Nanobody candidates against a C1q-like protein: reading an interface one mutation at a time

The binder covers a face of the target built mostly from β-strands. Its middle is greasy, with aromatic and aliphatic side chains, and small polar residues lie beside it. At one edge, loops carry negative charge. A good partner therefore has to offer hydrophobic side chains, hydrogen-bonding groups and positive charge, each in the right place.

The target is complement C1q-like protein 4 from the gilthead seabream, Sparus aurata, and the binder is a nanobody. Nothing here was tested at the bench: the structures and the effects on binding are all computed predictions. Numbering runs sequentially along each chain as shown.

Target sequence: MIMFYFMVDKVMFTAVAAQGGNFGPFPTNRTLKFDTIITNVGGGYDNTSGEFTAPLTGVYYFTFSYEAKEDNKSGLSLMKNSSVIVKGADNNKKGEYLTDNGGNSAILQLQSGDKVSVQLPANHCVWTADNTTSFSGFLIAK
Starting binder sequence: QVQLVESGGGLVQVGGSLRLSCVVSGSISDESVMGWYRQAPGKRREMVADIIGVDITFYAGSVKGRFTISRDNAKKTSYLQMNNVKPEDTGVYYCRLMLLGDYWGQGTQVTVSS

The two are predicted to dock like this:
Amino acid sequence: MIMFYFMVDKVMFTAVAAQGGNFGPFPTNRTLKFDTIITNVGGGYDNTSGEFTAPLTGVYYFTFSYEAKEDNKSGLSLMKNSSVIVKGADNNKKGEYLTDNGGNSAILQLQSGDKVSVQLPANHCVWTADNTTSFSGFLIAK
Amino acid sequence: QVQLVESGGGLVQVGGSLRLSCVVSGSISDESVMGWYRQAPGKRREMVADIIGVDITFYAGSVKGRFTISRDNAKKTSYLQMNNVKPEDTGVYYCRLMLLGDYWGQGTQVTVSS
């Protein structure tokens, strides 16, 4: 128990969605769980819930990137708690492209305990293989 | 007022290389995020790469291993080195600056041809 004398000074994570195949479409919004941890310094990302919980109050950078291999709409939303912050939605019509990519980044001021996640909107899909759908975050400043 | 000007776009053959530059007029900080986005016709703008400081980088999965972002704070410039380009890399490339504001350049066209 003495080993927690050091405060967490660094917070950063990268995770990929590796369930295999398409995620979606669903009739309702769904949190995308990036189940394969690449890095998780500071322990803020929970790959079982799909949520990053800020361990420190500060300014954070987030980015997500995705691929889709279906004619359906693709897209993801970056969520802070219950609010949509930025989107990477696609407007492709059926049959125009078989492969599509998207993503966005944001800088957020967070309080300790704030949650950030990536949500698949209803009736959208993304690809969850080949490490092409990813989510990362980084504490820039306290 | 901060302004961003992209350059270096043009025609490039599949498998070739191209280097984009973005010059910032105005103040920047080491903690700012400089990035590159791209948009193909009929598609939404997507993140390609971001750099925080001079060495913390993030890439879209579609370009990882082929593209490299860098910055030179003395020149107020970010670079996107594009190697082994593919037809799907065709689009307008935009420079972005984030932290003390959110600024975009006007864009530079990249066209990949066989």

In the modelled starting complex, the binder's V33, D50, I52, I56 and F58 lay over the greasy centre, formed by the target's Y61, I107 and F138. D50 also hydrogen-bonded to the target's Y61 and S105. From CDR3, M98 and L99 reached the target's I107, while R96 hydrogen-bonded to its N104 and S105, as did the framework residue Y37. At the charged edge, the binder's K43 formed a salt bridge with the target's D100, and R44 lay against its D90. This was the first parent sequence.

The first candidate carried F58L + R96Q + L99F, one mutation in CDR2 and two in CDR3. Predicted classification: strongly affinity-reducing. In the parent sequence, F58 packed against the target's Y61, T63 and S136, R96 hydrogen-bonded to N104 and S105, and L99 touched I107. The model could not place the mutant reliably, so its new contacts are unknown. Losing the positive charge of R96 may have hurt, but the three changes cannot be separated.

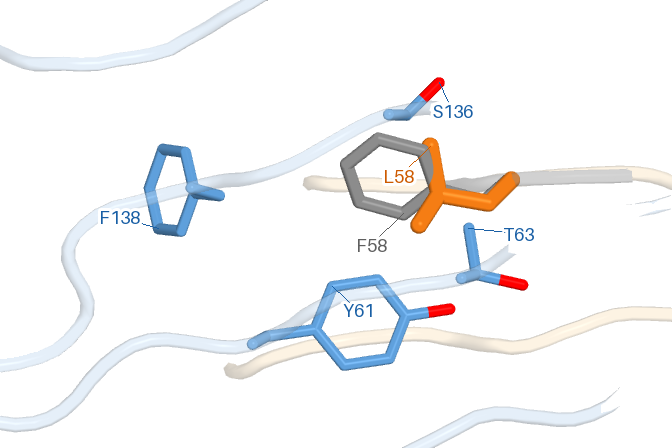
F58L laid onto the earlier design's pose, with the old side chain gray, the new one orange and the target's Y61, T63, S136 and F138 blue. In every panel, a dashed line is a polar contact in that particular model; the discussion ignores those that don't recur across predictions.

The next candidate carried D30E alone, in CDR1. Introduced into the parent sequence, it gave a predicted affinity that was compromised, though not drastically. D30 had no lasting contact with the target, and the mutant's pose was uncertain. Glutamate keeps the charge and is only slightly longer, so the contacts do not explain the result.

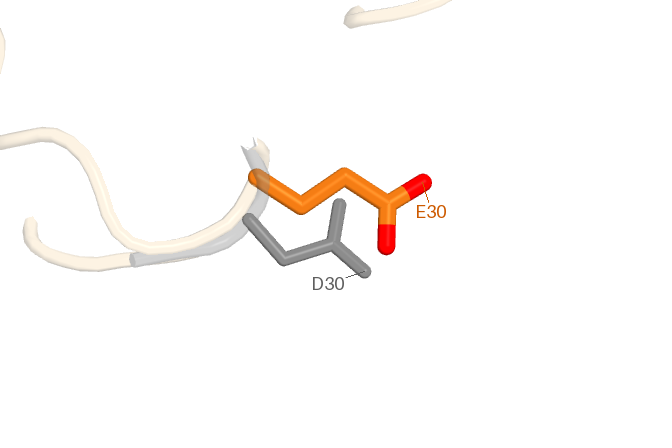
D30E in close-up, with no target residue near enough to be drawn.

V33L followed, also a single CDR1 mutation. There was reason to expect that it made binding to the target much weaker. V33 sat against the target's Y61 and I107; no trustworthy pose emerged for L33. Leucine is larger than valine, so a plausible inference is that this spot had no room for the extra bulk.

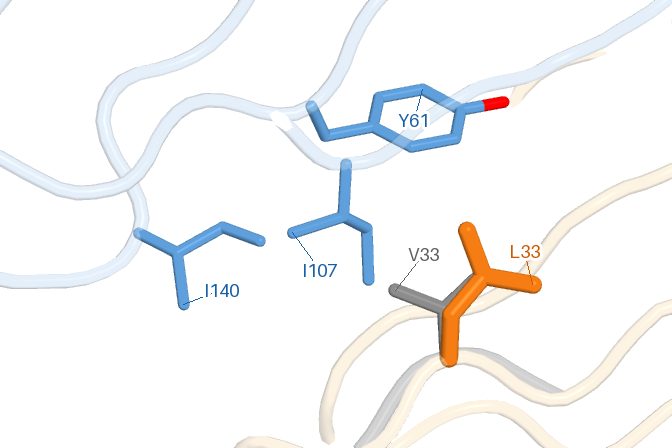
V33L laid onto the earlier design's pose, near the target's Y61, I107 and I140.

Then came D50E + F58M + L99V. The variant was predicted to leave this binder far less able to bind the target. D50 had hydrogen-bonded to the target's Y61 and S105, F58 had covered Y61, T63 and S136, and L99 had met I107. How the replacements sat could not be modelled with confidence. All three changed side-chain size, which may have spoiled the fit, but no single mutation can be blamed.

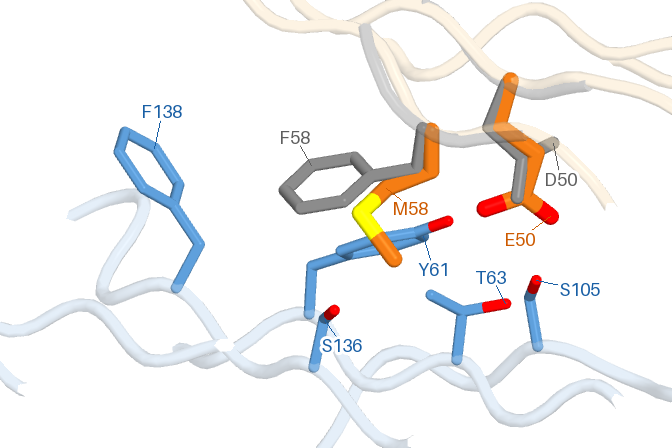
D50E and F58M laid onto the earlier design's pose, near the target's Y61, T63, S105, S136 and F138.

The next candidate combined E31M + D50T + F58V. It yielded a binder that, by prediction, gripped the target far less firmly than the parent sequence. E31 had only brushed the target's I140, whereas D50 and F58 made the fuller contacts already described. The new pose was again unreliable. T50 lacks the negative charge and V58 lacks the aromatic ring; either loss could have contributed.

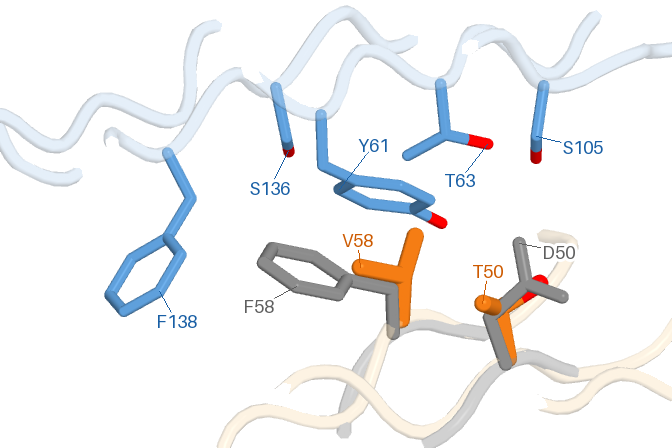
D50T and F58V laid onto the earlier design's pose, near the target's Y61, T63, S105, S136 and F138.

D50G tested the CDR2 aspartate alone. Predicted classification: strongly affinity-reducing. Glycine has no side chain, so it could not replace D50's side-chain hydrogen bonds to the target's Y61 and S105. That loss is the likely reason, although the mutant's own pose stayed unresolved.

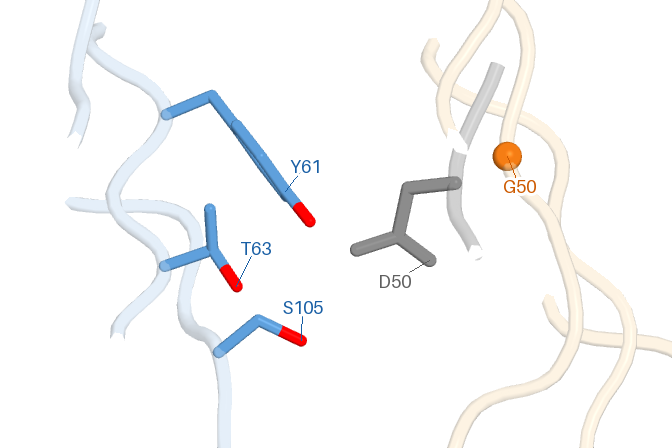
D50G in close-up, near the target's Y61, T63 and S105.

I52F + F58Y + L99F came next. Introduced into the parent sequence, the trio gave a predicted affinity that was severely compromised. I52 had packed on the target's Y61 and F138, F58 on Y61, T63 and S136, and L99 on I107. No dependable arrangement was found for the new side chains. Each mutation added size, so crowding is a reasonable inference for the group, though not for any one member.

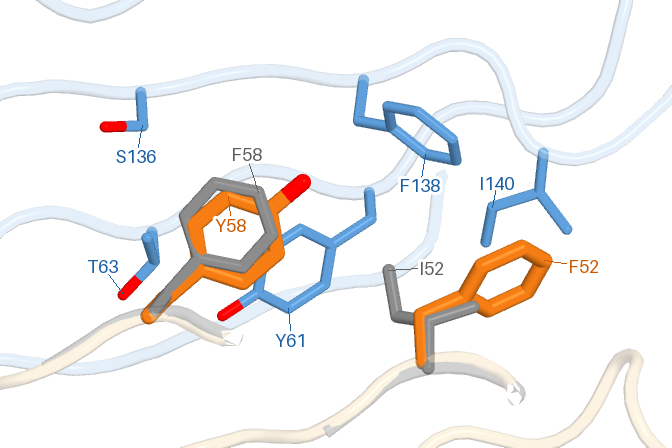
I52F and F58Y laid onto the earlier design's pose, near the target's Y61, T63, S136, F138 and I140.

The following candidate carried V54A, in CDR2. There was reason to expect that it made binding to the target stronger, and it became the new parent sequence. Neither V54 nor A54 held a steady contact with the target, so the contacts leave the gain unexplained.

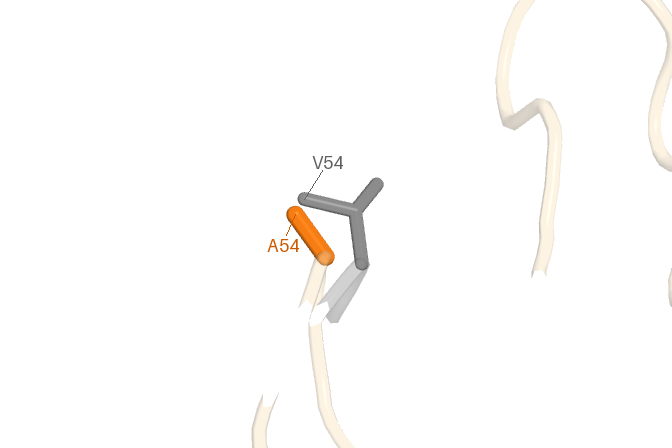
V54A in close-up, with no target residue near enough to be drawn.

Onto that parent went D30E + E31L + A54V, the last of which restored the original valine. The variant was predicted to leave this binder better able to bind the target. The new parent sequence thus carried E30 and L31, with V54 back in place. Positions 30 and 54 still had no steady contact. Position 31 packed on the target's I140 both before and after, and leucine may suit that greasy neighbour better than charged glutamate. Against this, Y37 lost its hydrogen bond to the target's N104. The gain belongs to the group; D30E alone had scored worse in the starting design.

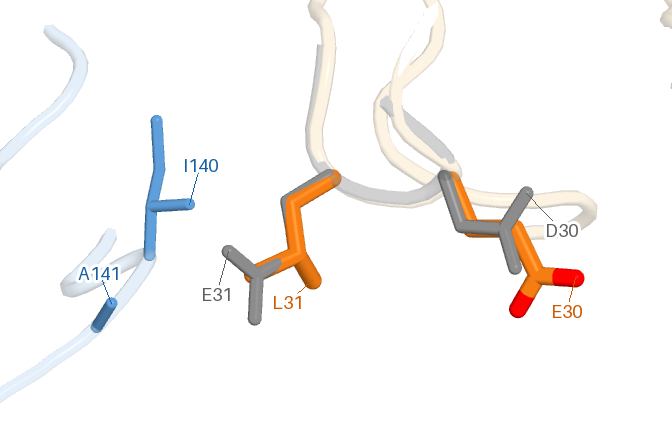
D30E and E31L in close-up, near the target's I140 and A141.

G53L + V54T + L100E came next, two mutations in CDR2 and one in CDR3. Together they yielded a binder that, by prediction, gripped the target more firmly than the parent sequence, and all three were carried forward. None of the three positions held a steady contact before or after. Elsewhere, Y37 regained its hydrogen bond to the target's N104 and M98 now packed on S105. V33 and L99 lost their packing on I107, and F58 lost F138. With contacts both gained and lost, the cause stays open.

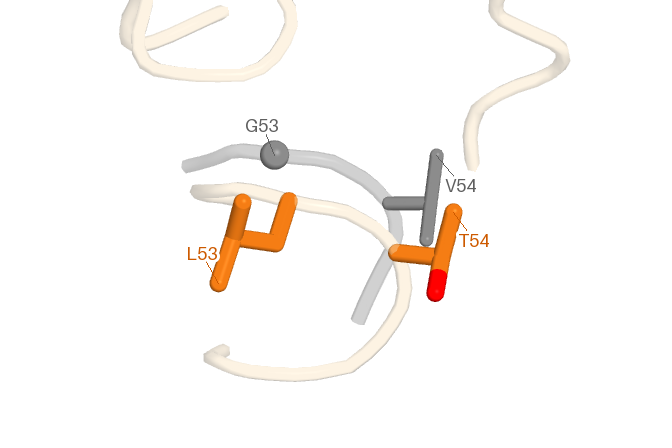
G53L and V54T in close-up, with no target residue near enough to be drawn.

The next candidate, L53G + T54D + E100L, restored the original residues at 53 and 100 and put an aspartate at 54. Predicted classification: affinity-reducing. The mutated positions again had no steady contact with the target. V33 packed on the target's I107 once more, but M47 lost N104, F58 lost M12 and M98 lost S105. Those losses fit the weaker prediction without showing which mutation caused them.

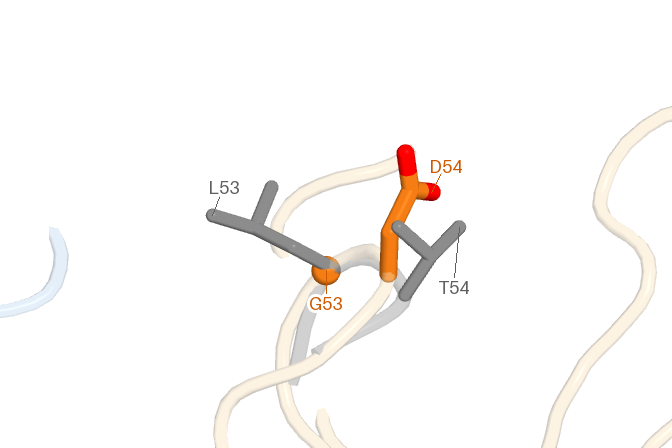
L53G and T54D in close-up, with no target residue near enough to be drawn.

D50Q returned to the aspartate, again as a single mutation. Introduced into the parent sequence, it gave a predicted affinity that was severely compromised. D50 still hydrogen-bonded to the target's Y61 and S105, and no firm pose was available for Q50. Glutamine is polar but longer and uncharged, so polarity alone was probably not enough here.

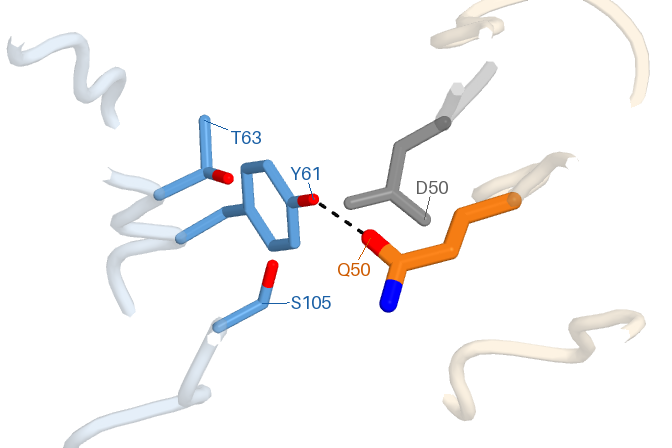
D50Q in close-up, near the target's Y61, T63 and S105.

I56Y + F58S + R96S followed. There was reason to expect that the trio made binding to the target much weaker. I56 had packed on the target's F138, F58 on M12, Y61, T63 and S136, and R96 had hydrogen-bonded to N104 and S105. The mutant could not be positioned with certainty. Serine is small and polar, a likely poor substitute for F58's greasy surface, but the trial does not isolate that effect.

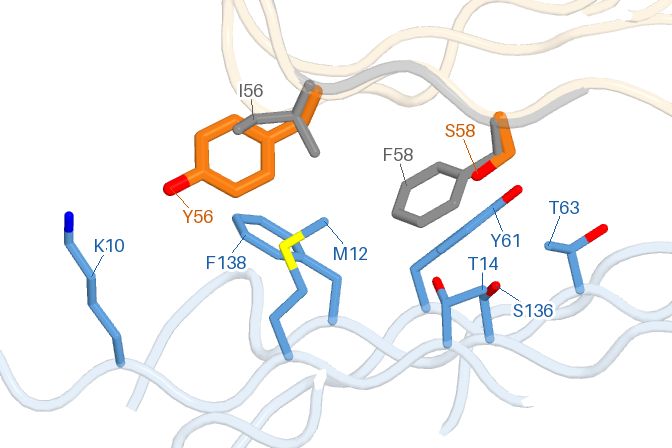
I56Y and F58S laid onto the earlier design's pose, near the target's K10, M12, T14, Y61, T63, S136 and F138.

The next candidate carried L31P + D50I + F58Y. The variant was predicted to leave this binder far less able to bind the target. L31 had packed on the target's I140, while D50 and F58 held their usual places. The modelled pose was too doubtful to read. Isoleucine's side chain cannot form hydrogen bonds, so D50I may have cost those to Y61 and S105; the other two mutations may have added to the harm.

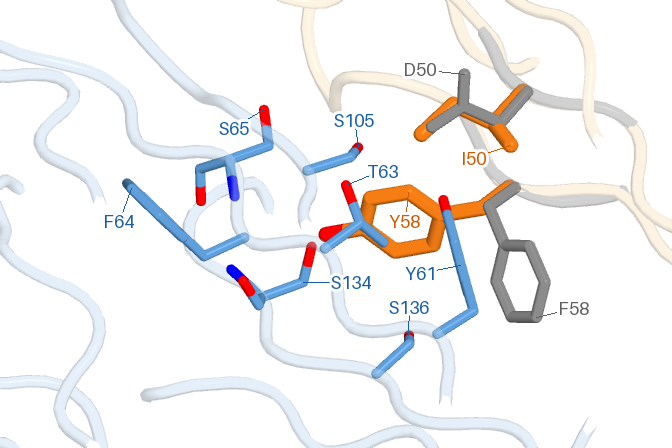
D50I and F58Y laid onto the earlier design's pose, near the target's Y61, T63, F64, S65, S105, S134 and S136.

V33Y + F58R + M98W was tried next. It yielded a binder that, by prediction, gripped the target far less firmly than the parent sequence. V33 had packed on the target's Y61, F58 on M12, Y61, T63 and S136, and M98 on S105 and I107. Where the new side chains would settle remained unclear. All three are bulkier, and crowding is a fair inference for the set.

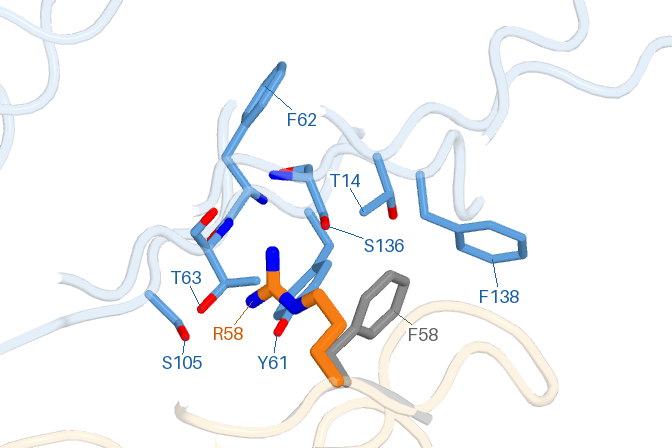
F58R laid onto the earlier design's pose, near the target's T14, Y61, F62, T63, S105, S136 and F138.

Next came F58Y + R96S + M98S. Predicted classification: strongly affinity-reducing. Phenylalanine gave way to another aromatic residue, while serines replaced R96, bonded to the target's N104 and S105, and M98, packed on S105 and I107. The new contacts could not be established. The serines are much smaller and may have left gaps, though F58Y cannot be cleared of blame.

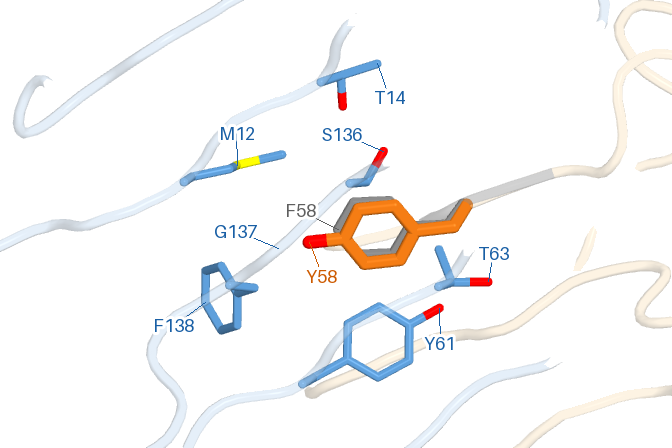
F58Y laid onto the earlier design's pose, near the target's M12, T14, Y61, T63, S136, G137 and F138.

I52L + I56L + L99K was the next candidate. Introduced into the parent sequence, it gave a predicted affinity that was severely compromised. I52 had packed on the target's Y61 and F138, and I56 on F138; L99 only grazed V59, I107 and I140. No convincing pose was obtained. A lysine charge beside those greasy target residues is a plausible problem, but the two leucines changed shape as well.

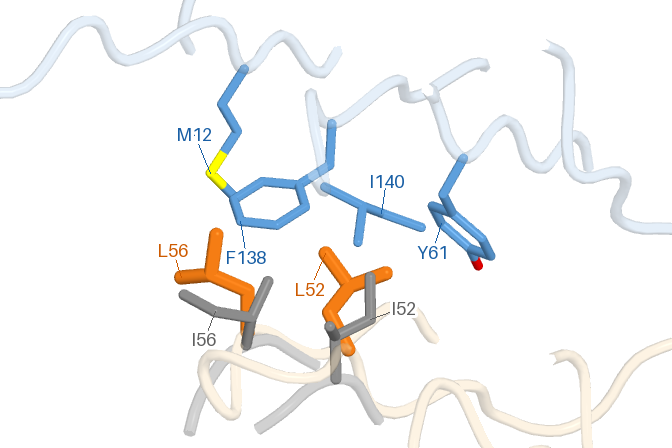
I52L and I56L laid onto the earlier design's pose, near the target's M12, Y61, F138 and I140.

That closed the series. The best design was the parent sequence carrying D30E + E31L + G53L + V54T + L100E, predicted to bind far better than the starting binder.

Final binder sequence: QVQLVESGGGLVQVGGSLRLSCVVSGSISELSVMGWYRQAPGKRREMVADIILTDITFYAGSVKGRFTISRDNAKKTSYLQMNNVKPEDTGVYYCRLMLEGDYWGQGTQVTVSS

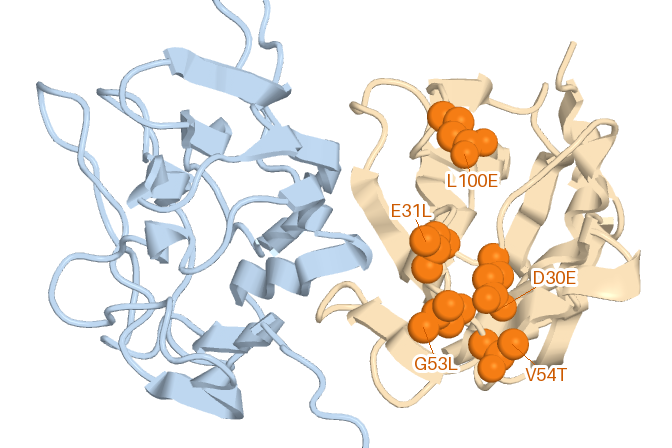
The whole final complex, target pale blue and binder pale orange, with the side chains that differ from the start as orange spheres.

What does this target want from a binder? The predictions favor aspartate at 50, hydrogen-bonded to the target's Y61 and S105: glycine and glutamine each failed there alone, and every group that changed it did badly. They favor a compact valine at 33, where leucine alone was costly. They also favor keeping F58, I52, I56 and M98 over the greasy centre and R96 beside the target's N104 and S105, though those positions were changed only in groups, so the evidence is weaker. Even tyrosine for F58 appeared only in losing groups. At the edge, K43 and R44 supply positive charge to the target's D100 and D90; this suits the chemistry but was never tested by mutation. Leucine at 31, against the target's I140, belongs to a favorable group. Positions 30, 53, 54 and 100 showed that residues without steady contacts can still shift a prediction, for reasons the contacts do not reveal. What to avoid, then, is removing the aspartate at 50, enlarging V33, or altering several central residues at once.